# Fitting a minibinder to a Mycobacteroides abscessus recombinase

A tryptophan sits in a loop of the target, its broad indole ring set among arginines and lysines. The target is a tyrosine-type recombinase/integrase from Mycobacteroides abscessus, and the design facing it is a 65-residue minibinder.

Target sequence: MTDEELGRILRVRMWKRTRAMALLATLQGLRVHEIAKVKGEHFDLIARTMIVRGKGNVTKVLPLHPLVVEIAYQMPRKGHWFPSKNGGHVRRESVSHTLGQVFTRAGVQGAGHRLRHWYCTALLEAGVDLRTTQELARHASIQSTQIYTQVKNERRAEGIERLQLPIGRAPIPSLILTDGDAA

Starting binder: NEEEREEKIDFLSGLILDRLEKILIEKGLPEDEYEKLAWELSNELAEKFAEEGKLDEKIEYFKSL

Modelled complex:
């Protein structure tokens, strides 16, 4: 998904509920089934973190984007952000449908998983390394993150070329050139 | 069964709510003033459609919108 397409999506007028879903997918990389389960207790707004329970009940702690912090202050401090009438949370299919309607209103093809795809690409373009991106995206397989690596590999070569040795003002004697510079 | 029926009611309520969001925003109404009312209305309508035996019909209808 392009930055222009994302910009069209985010400019859609939407209720706070719908915007919270969109921002969780876009800026925290949550999947629709993770979004559906979000509770106020999952957030520490002082530390600016949230917990996410993944497959196998593995808990991950994610840092919060500032815009996610802003919307979290407007959401319930306890209980489900997205309640169902039966005392639980909305179904993931309902989250998927809600996000799909935002895409339709924006005139953008696709579904809400494209928001998470943008999140992964944007992290790499912002200079977050592949391993950290995998951890933030909670990919079970490195292969799921590797689809973004072709662009990142070119930037890694540029990064190596920028390395500077921390040798201060004096050269390392083994690197002294033949033109007579002193160590 | 009763679990499957409750899942359909909950899903239909979500479909109705998404439709209400689109309509109310297109009418230029304040974004957050009507969200709670719309949520309550969507739940009530889904329950009424369930009582009338119209769950599958209405799910198909609202999905097609």

All structures and changes in binding described here are computed, not measured.

The starting binder meets the target with two helices. Along helix 1, E7 pairs with target R91, D18 with target R17, and E21 with target R105, while L17 and L24 lie against the tryptophan, target W15. Helix 2 runs from W15 to target K85. Each mutant is compared with the parent, meaning the best design up to that point.

## Helix 1 and the target helix bearing S94, H97 and R105

What happens when the binder takes L15->K and L20->I?

Result: The pair is strongly disfavored by the calculation, and the parent stays. In the parent, binder L15 rests against target H97, and binder L20 grazes target W15. The mutant cannot be placed reliably, so it has no new contacts to interpret. A charged lysine may be a poor substitute for leucine against the histidine ring, and beta-branched isoleucine may fit the helix less well, but the two effects cannot be separated.

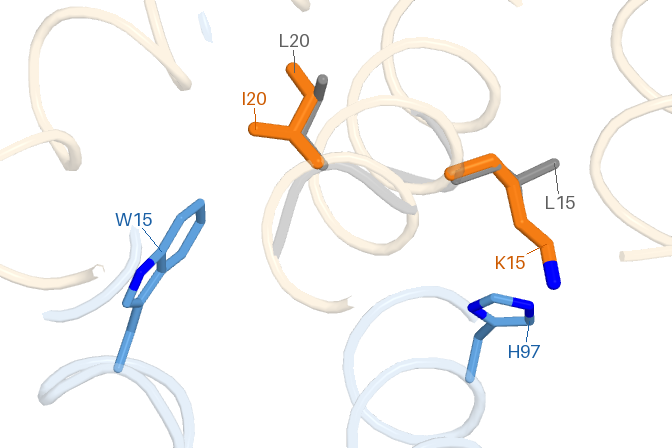
L15->K and L20->I are laid onto the parent's pose, with old side chains in gray, new ones in orange, and target W15 and H97 in blue. These views use one predicted model apiece and draw its polar contacts as dashes; some don't hold up in repeat predictions, and the text doesn't count them.

How does the binder fare with G14->T?

Result: This mutation is predicted to stabilize the complex, and the mutant becomes the parent. Glycine, with no side chain, hardly reaches target S94. Threonine both presses against that serine and forms a hydrogen bond with it. The likely explanation is that a small hydroxyl-bearing side chain fills a gap and supplies a polar partner at the same time.

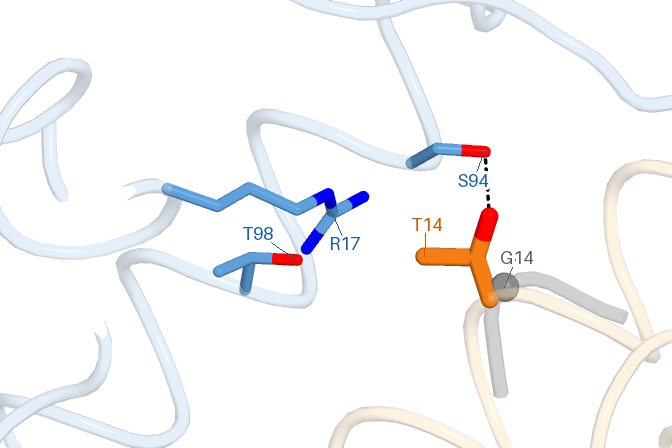
G14->T is shown with target R17, S94 and T98.

What follows from K22->R in helix 1 together with F49->Y in helix 2?

Result: The calculation favors the pair, and both mutations are carried forward. Binder K22 lies alongside target R105, and arginine keeps that contact while bringing like charges close. Position 49 has no lasting target contact with either ring. Elsewhere, binder E31 gains contact with target K16 and a hydrogen bond to its backbone, while binder L17, E21 and E35 lose interactions with target W15, T18 and the R17 backbone, respectively. Arginines can stack despite their charge, but the contacts do not clearly explain the gain, and neither mutation can take sole credit.

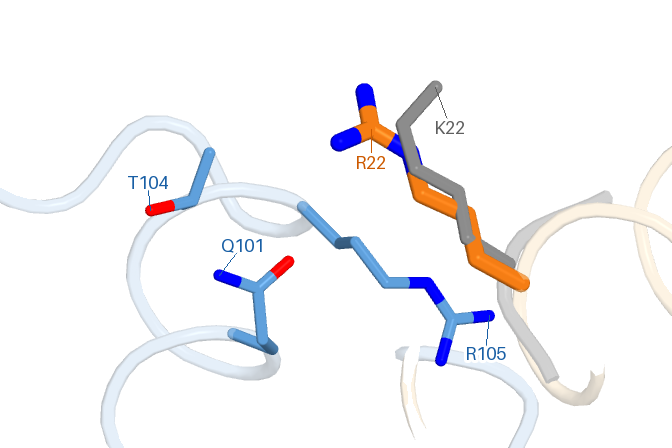
K22->R is shown with target Q101, T104 and R105.

How does the complex respond to F11->Y and D18->T, both in helix 1?

Result: The mutations are predicted to destabilize it and are dropped. Tyrosine keeps the contacts of binder F11 with target E93 and S94 and adds target R91. Binder D18 forms a salt bridge with target R17 and hydrogen bonds with target H97 and T98. Threonine still bonds to T98 and touches target H97 and Q101, but gives up the salt bridge and the bond to H97. Losing the carboxylate is a plausible cost, though the tyrosine may contribute.

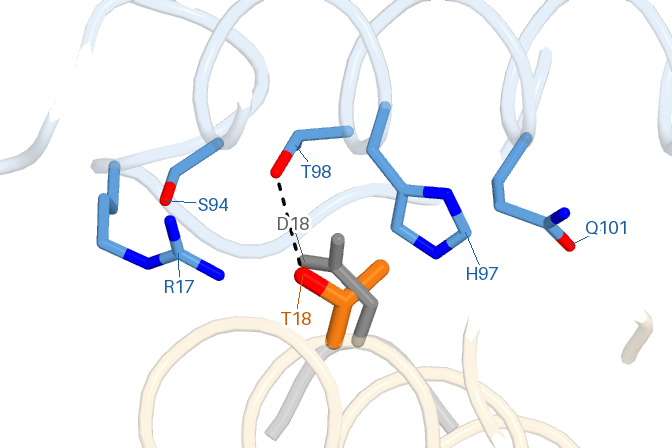
D18->T is shown with target R17, S94, H97, T98 and Q101.

What if D18->T comes with N43->T in helix 2 instead?

Result: This mutant is heavily disfavored by the calculation, so the parent stands. Binder T18 again lacks the salt bridge to target R17 and the hydrogen bond to target H97. Position 43 touches target K85 as either asparagine or threonine. Among other shifts, binder I9 loses target K85 and binder L17 moves from target R17 to W15. Suspicion falls on the shared D18->T, although it is never tested alone and the contacts leave the larger penalty here unexplained.

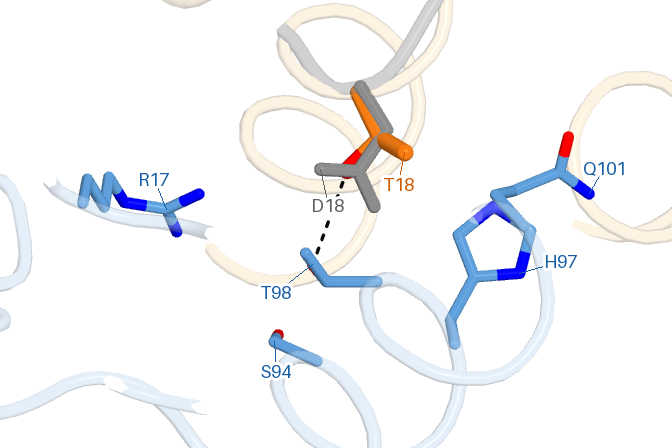
D18->T appears among target R17, S94, H97, T98 and Q101.

## Both helices and the target segment around W15

What do L20->F in helix 1 and E35->Y in helix 2 do together?

Result: They are predicted to stabilize the complex, and both join the parent. Binder L20 has no consistent target contact at this stage, whereas phenylalanine just brushes target W15. Binder E35 already touches W15, and tyrosine extends that contact to target R17. Binder L17 regains W15 as binder A38 loses it, and binder D10 meets target K85. Aromatic rings suit both an indole and the flat guanidinium group of arginine, which may explain the gain, but the credit belongs to the pair.

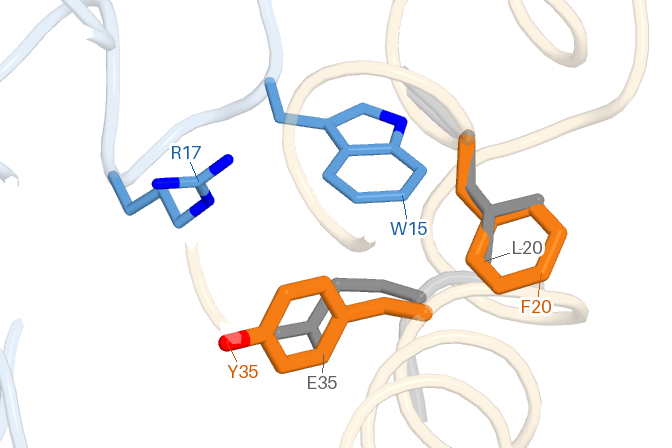
E35->Y and L20->F are shown with target W15 and R17.

What is the effect of E40->D in helix 2?

Result: The calculation is essentially indifferent, and E40 stays. Neither acid holds a contact with the target, so shortening the side chain while keeping its charge probably leaves the interface as it is.

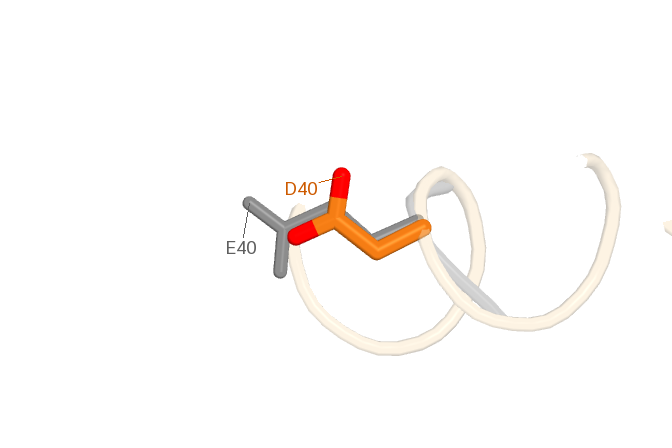
E40->D is shown with no target residue near enough to draw.

How do L17->E and F20->I in helix 1 fare?

Result: They are predicted to destabilize the complex greatly and are not kept. Binder L17 lies against target W15 and R17. Glutamate makes a salt bridge with that arginine but leaves the tryptophan, and isoleucine at position 20 loses the light touch on W15 too. Binder Y35 also loses target R17, and hydrogen bonds from binder D10 to target N86 and from binder D18 to the target T98 backbone disappear. The new salt bridge apparently cannot pay for the disruption, whether that comes from the added charge, the isoleucine or both.

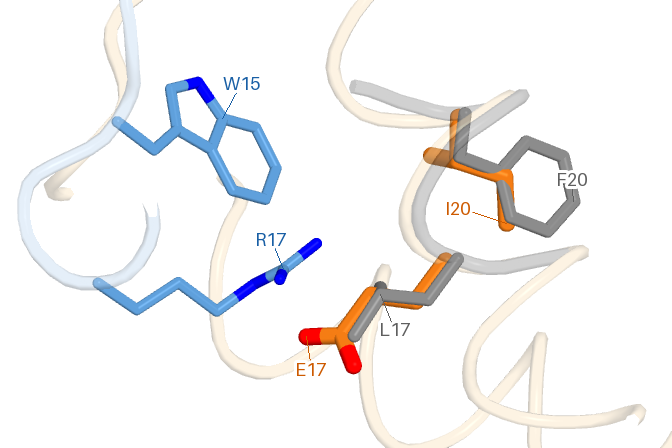
L17->E and F20->I are shown with target W15 and R17.

What happens with I25->Q, farther along helix 1?

Result: The calculation strongly disfavors it, and I25 stays. The isoleucine nestles against target R13, M14 and W15. Glutamine instead bonds to the R13 backbone and leans toward target R105. The change spreads, as binder D18 and E21 both lose their salt bridges to target R17. Because this mutation comes alone, it suggests that a nonpolar fit against the loop is worth more than the new hydrogen bond, perhaps by keeping the helix aligned with its charged partners.

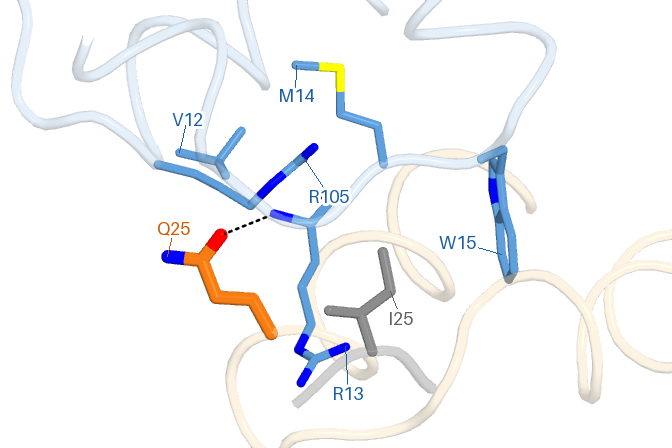
I25->Q is shown with target V12, R13, M14, W15 and R105.

## Along helix 2 and across to target H97

How does the complex respond to the charge reversal E51->K in helix 2?

Result: Its predicted stability is about the same, and the parent is retained. Neither glutamate nor lysine engages the target steadily here, so the charge probably sits too far from the interface to matter.

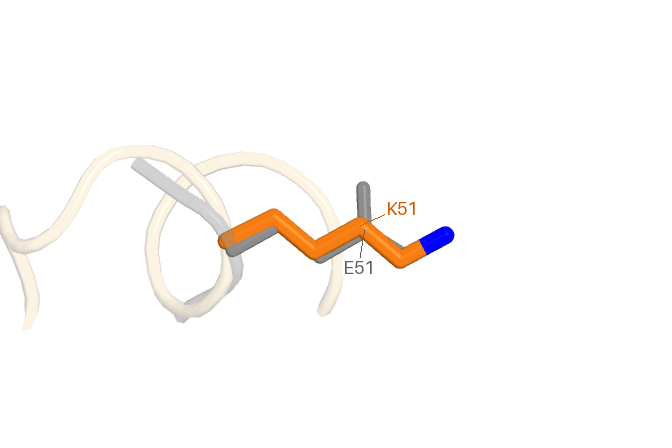
E51->K is shown with no target residue within drawing distance.

And what about the reversal E33->K, near the other end of that helix?

Result: It is neither favored nor disfavored by the calculation, and E33 stays. This position also lacks a persistent target contact before and after. Although the site is rich in basic residues, not every acid on the binder appears to be needed.

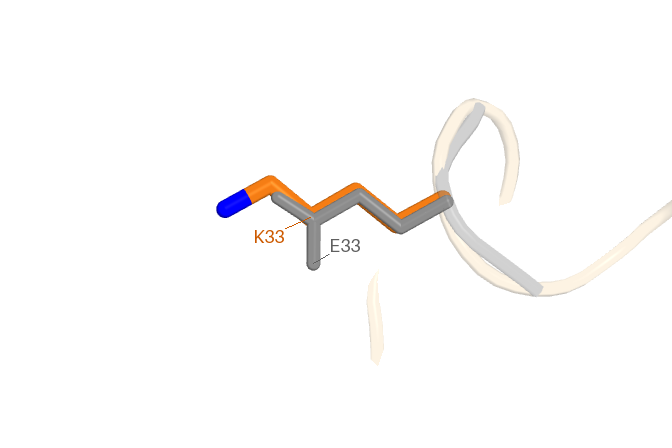
E33->K is shown without target residues, as none is close enough.

What comes of L15->V in helix 1 with D32->E in helix 2?

Result: The pair leaves predicted stability roughly unchanged and is not adopted. Valine touches target H97 as leucine does, and neither acid at position 32 keeps a target contact. Binder F11 picks up H97 and binder A38 picks up target W15, while binder I9 and D10 lose contacts in the target loop holding K85 and N86. A smaller nonpolar side chain seems sufficient at position 15.

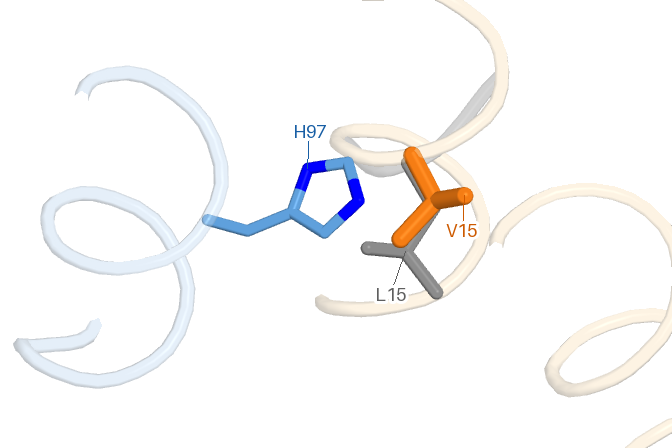
L15->V is shown with target H97.

## The middle of helix 1, between target W15 and H97

What do L17->R and E21->L do to the complex?

Result: They are predicted to destabilize it severely, and the parent remains. Binder L17 contacts target W15 and R17. Binder E21 forms salt bridges with target R17 and R105, plus hydrogen bonds with target T18 and the W15 backbone. No trustworthy arrangement emerges for the mutant, so any explanation rests on the parent. Removing a well-connected acid while adding a positive charge beside target R17 plausibly turns attraction into repulsion.

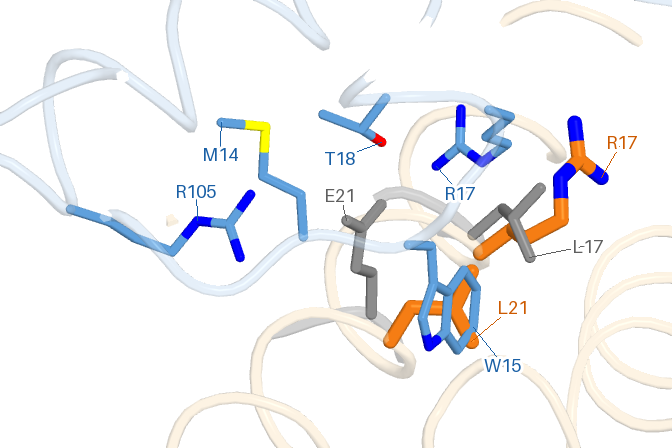
E21->L and L17->R are laid onto the parent's pose beside target M14, W15, R17, T18 and R105.

What does L17->A do on its own?

Result: The calculation finds little difference, and L17 stays. Alanine only skims target W15 and no longer reaches target R17. Binder D18 loses its salt bridge to that arginine, while binder E6 and D10 find new contacts along target S84, K85 and N86 that may compensate. Leucine's bulk thus seems dispensable, so the earlier penalties more likely reflect the introduced charges or the accompanying mutations. The D18 salt bridge, taken alone, also appears not to be essential.

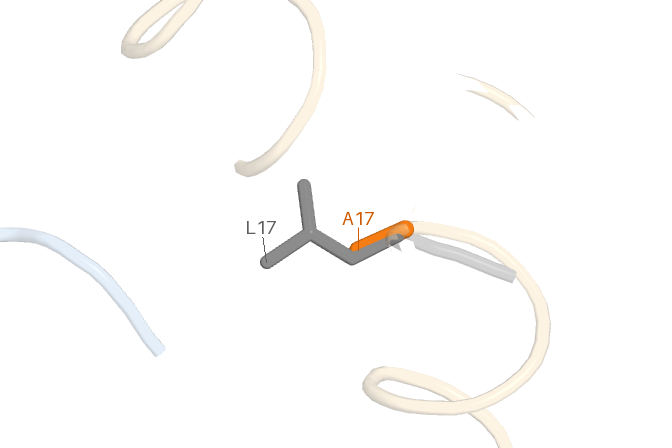
L17->A is shown with the parent laid onto the mutant's pose and no target residue close enough to draw.

How does L15->V fare when combined with E33->K?

Result: The combination is about neutral in the calculation, and neither mutation is kept. Valine again preserves the contact with target H97, and position 33 remains unengaged. Binder F11 gains H97, binder I9 and D10 lose target K85, and the charge of binder R22 comes close to target R105. This agrees with the earlier mutants carrying either change.

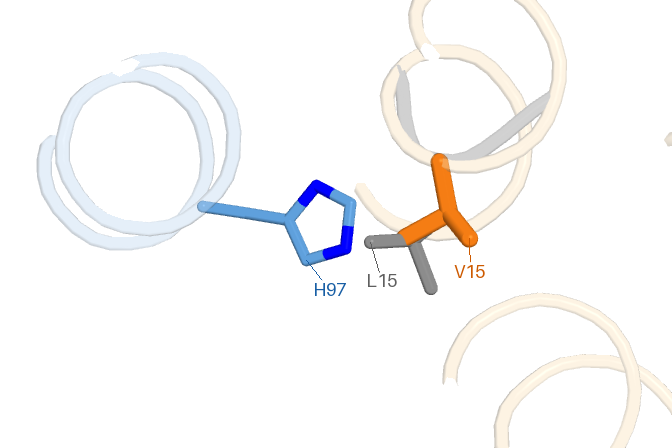
L15->V is shown beside target H97, with the parent laid onto the mutant's pose.

## The whole interface

The best design carries G14->T, L20->F, K22->R, E35->Y and F49->Y. The calculation strongly favors it over the starting binder, and its interface is predicted with confidence.

Final binder: NEEEREEKIDFLSTLILDRFERILIEKGLPEDEYYKLAWELSNELAEKYAEEGKLDEKIEYFKSL

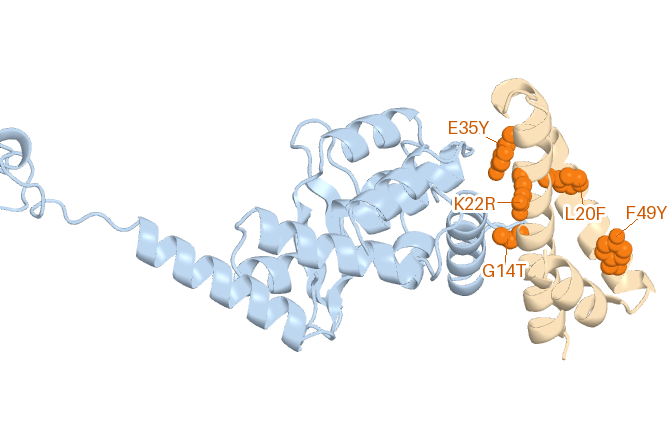
The final complex shows the target in pale blue, the binder in pale orange, and side chains that differ from the start as orange spheres.

What does this target want from a binder? The predictions favor nonpolar cover for the loop from target R13 to W15. Binder I25 has the clearest support, with L24 alongside and the aromatic F20 and Y35 favored as a pair. They also favor threonine at binder position 14, facing target S94, and keeping the acids D18 and E21 among target R17, T18, H97, T98 and R105, although those acids are only tested in double mutants. Binder R22 and Y49 are favored together, and binder E7 and E47 supply untested salt bridges to target R91 and K85.

Smaller nonpolar residues are tolerated in the model at binder positions 15 (valine) and 17 (alanine), and the changes tried at 32, 33, 40 and 51 matter little. The predictions argue against glutamine at 25 and, less certainly because the mutations come in pairs, against lysine at 15, a charge at 17, isoleucine at 20, or removal of the acid at 18 or 21.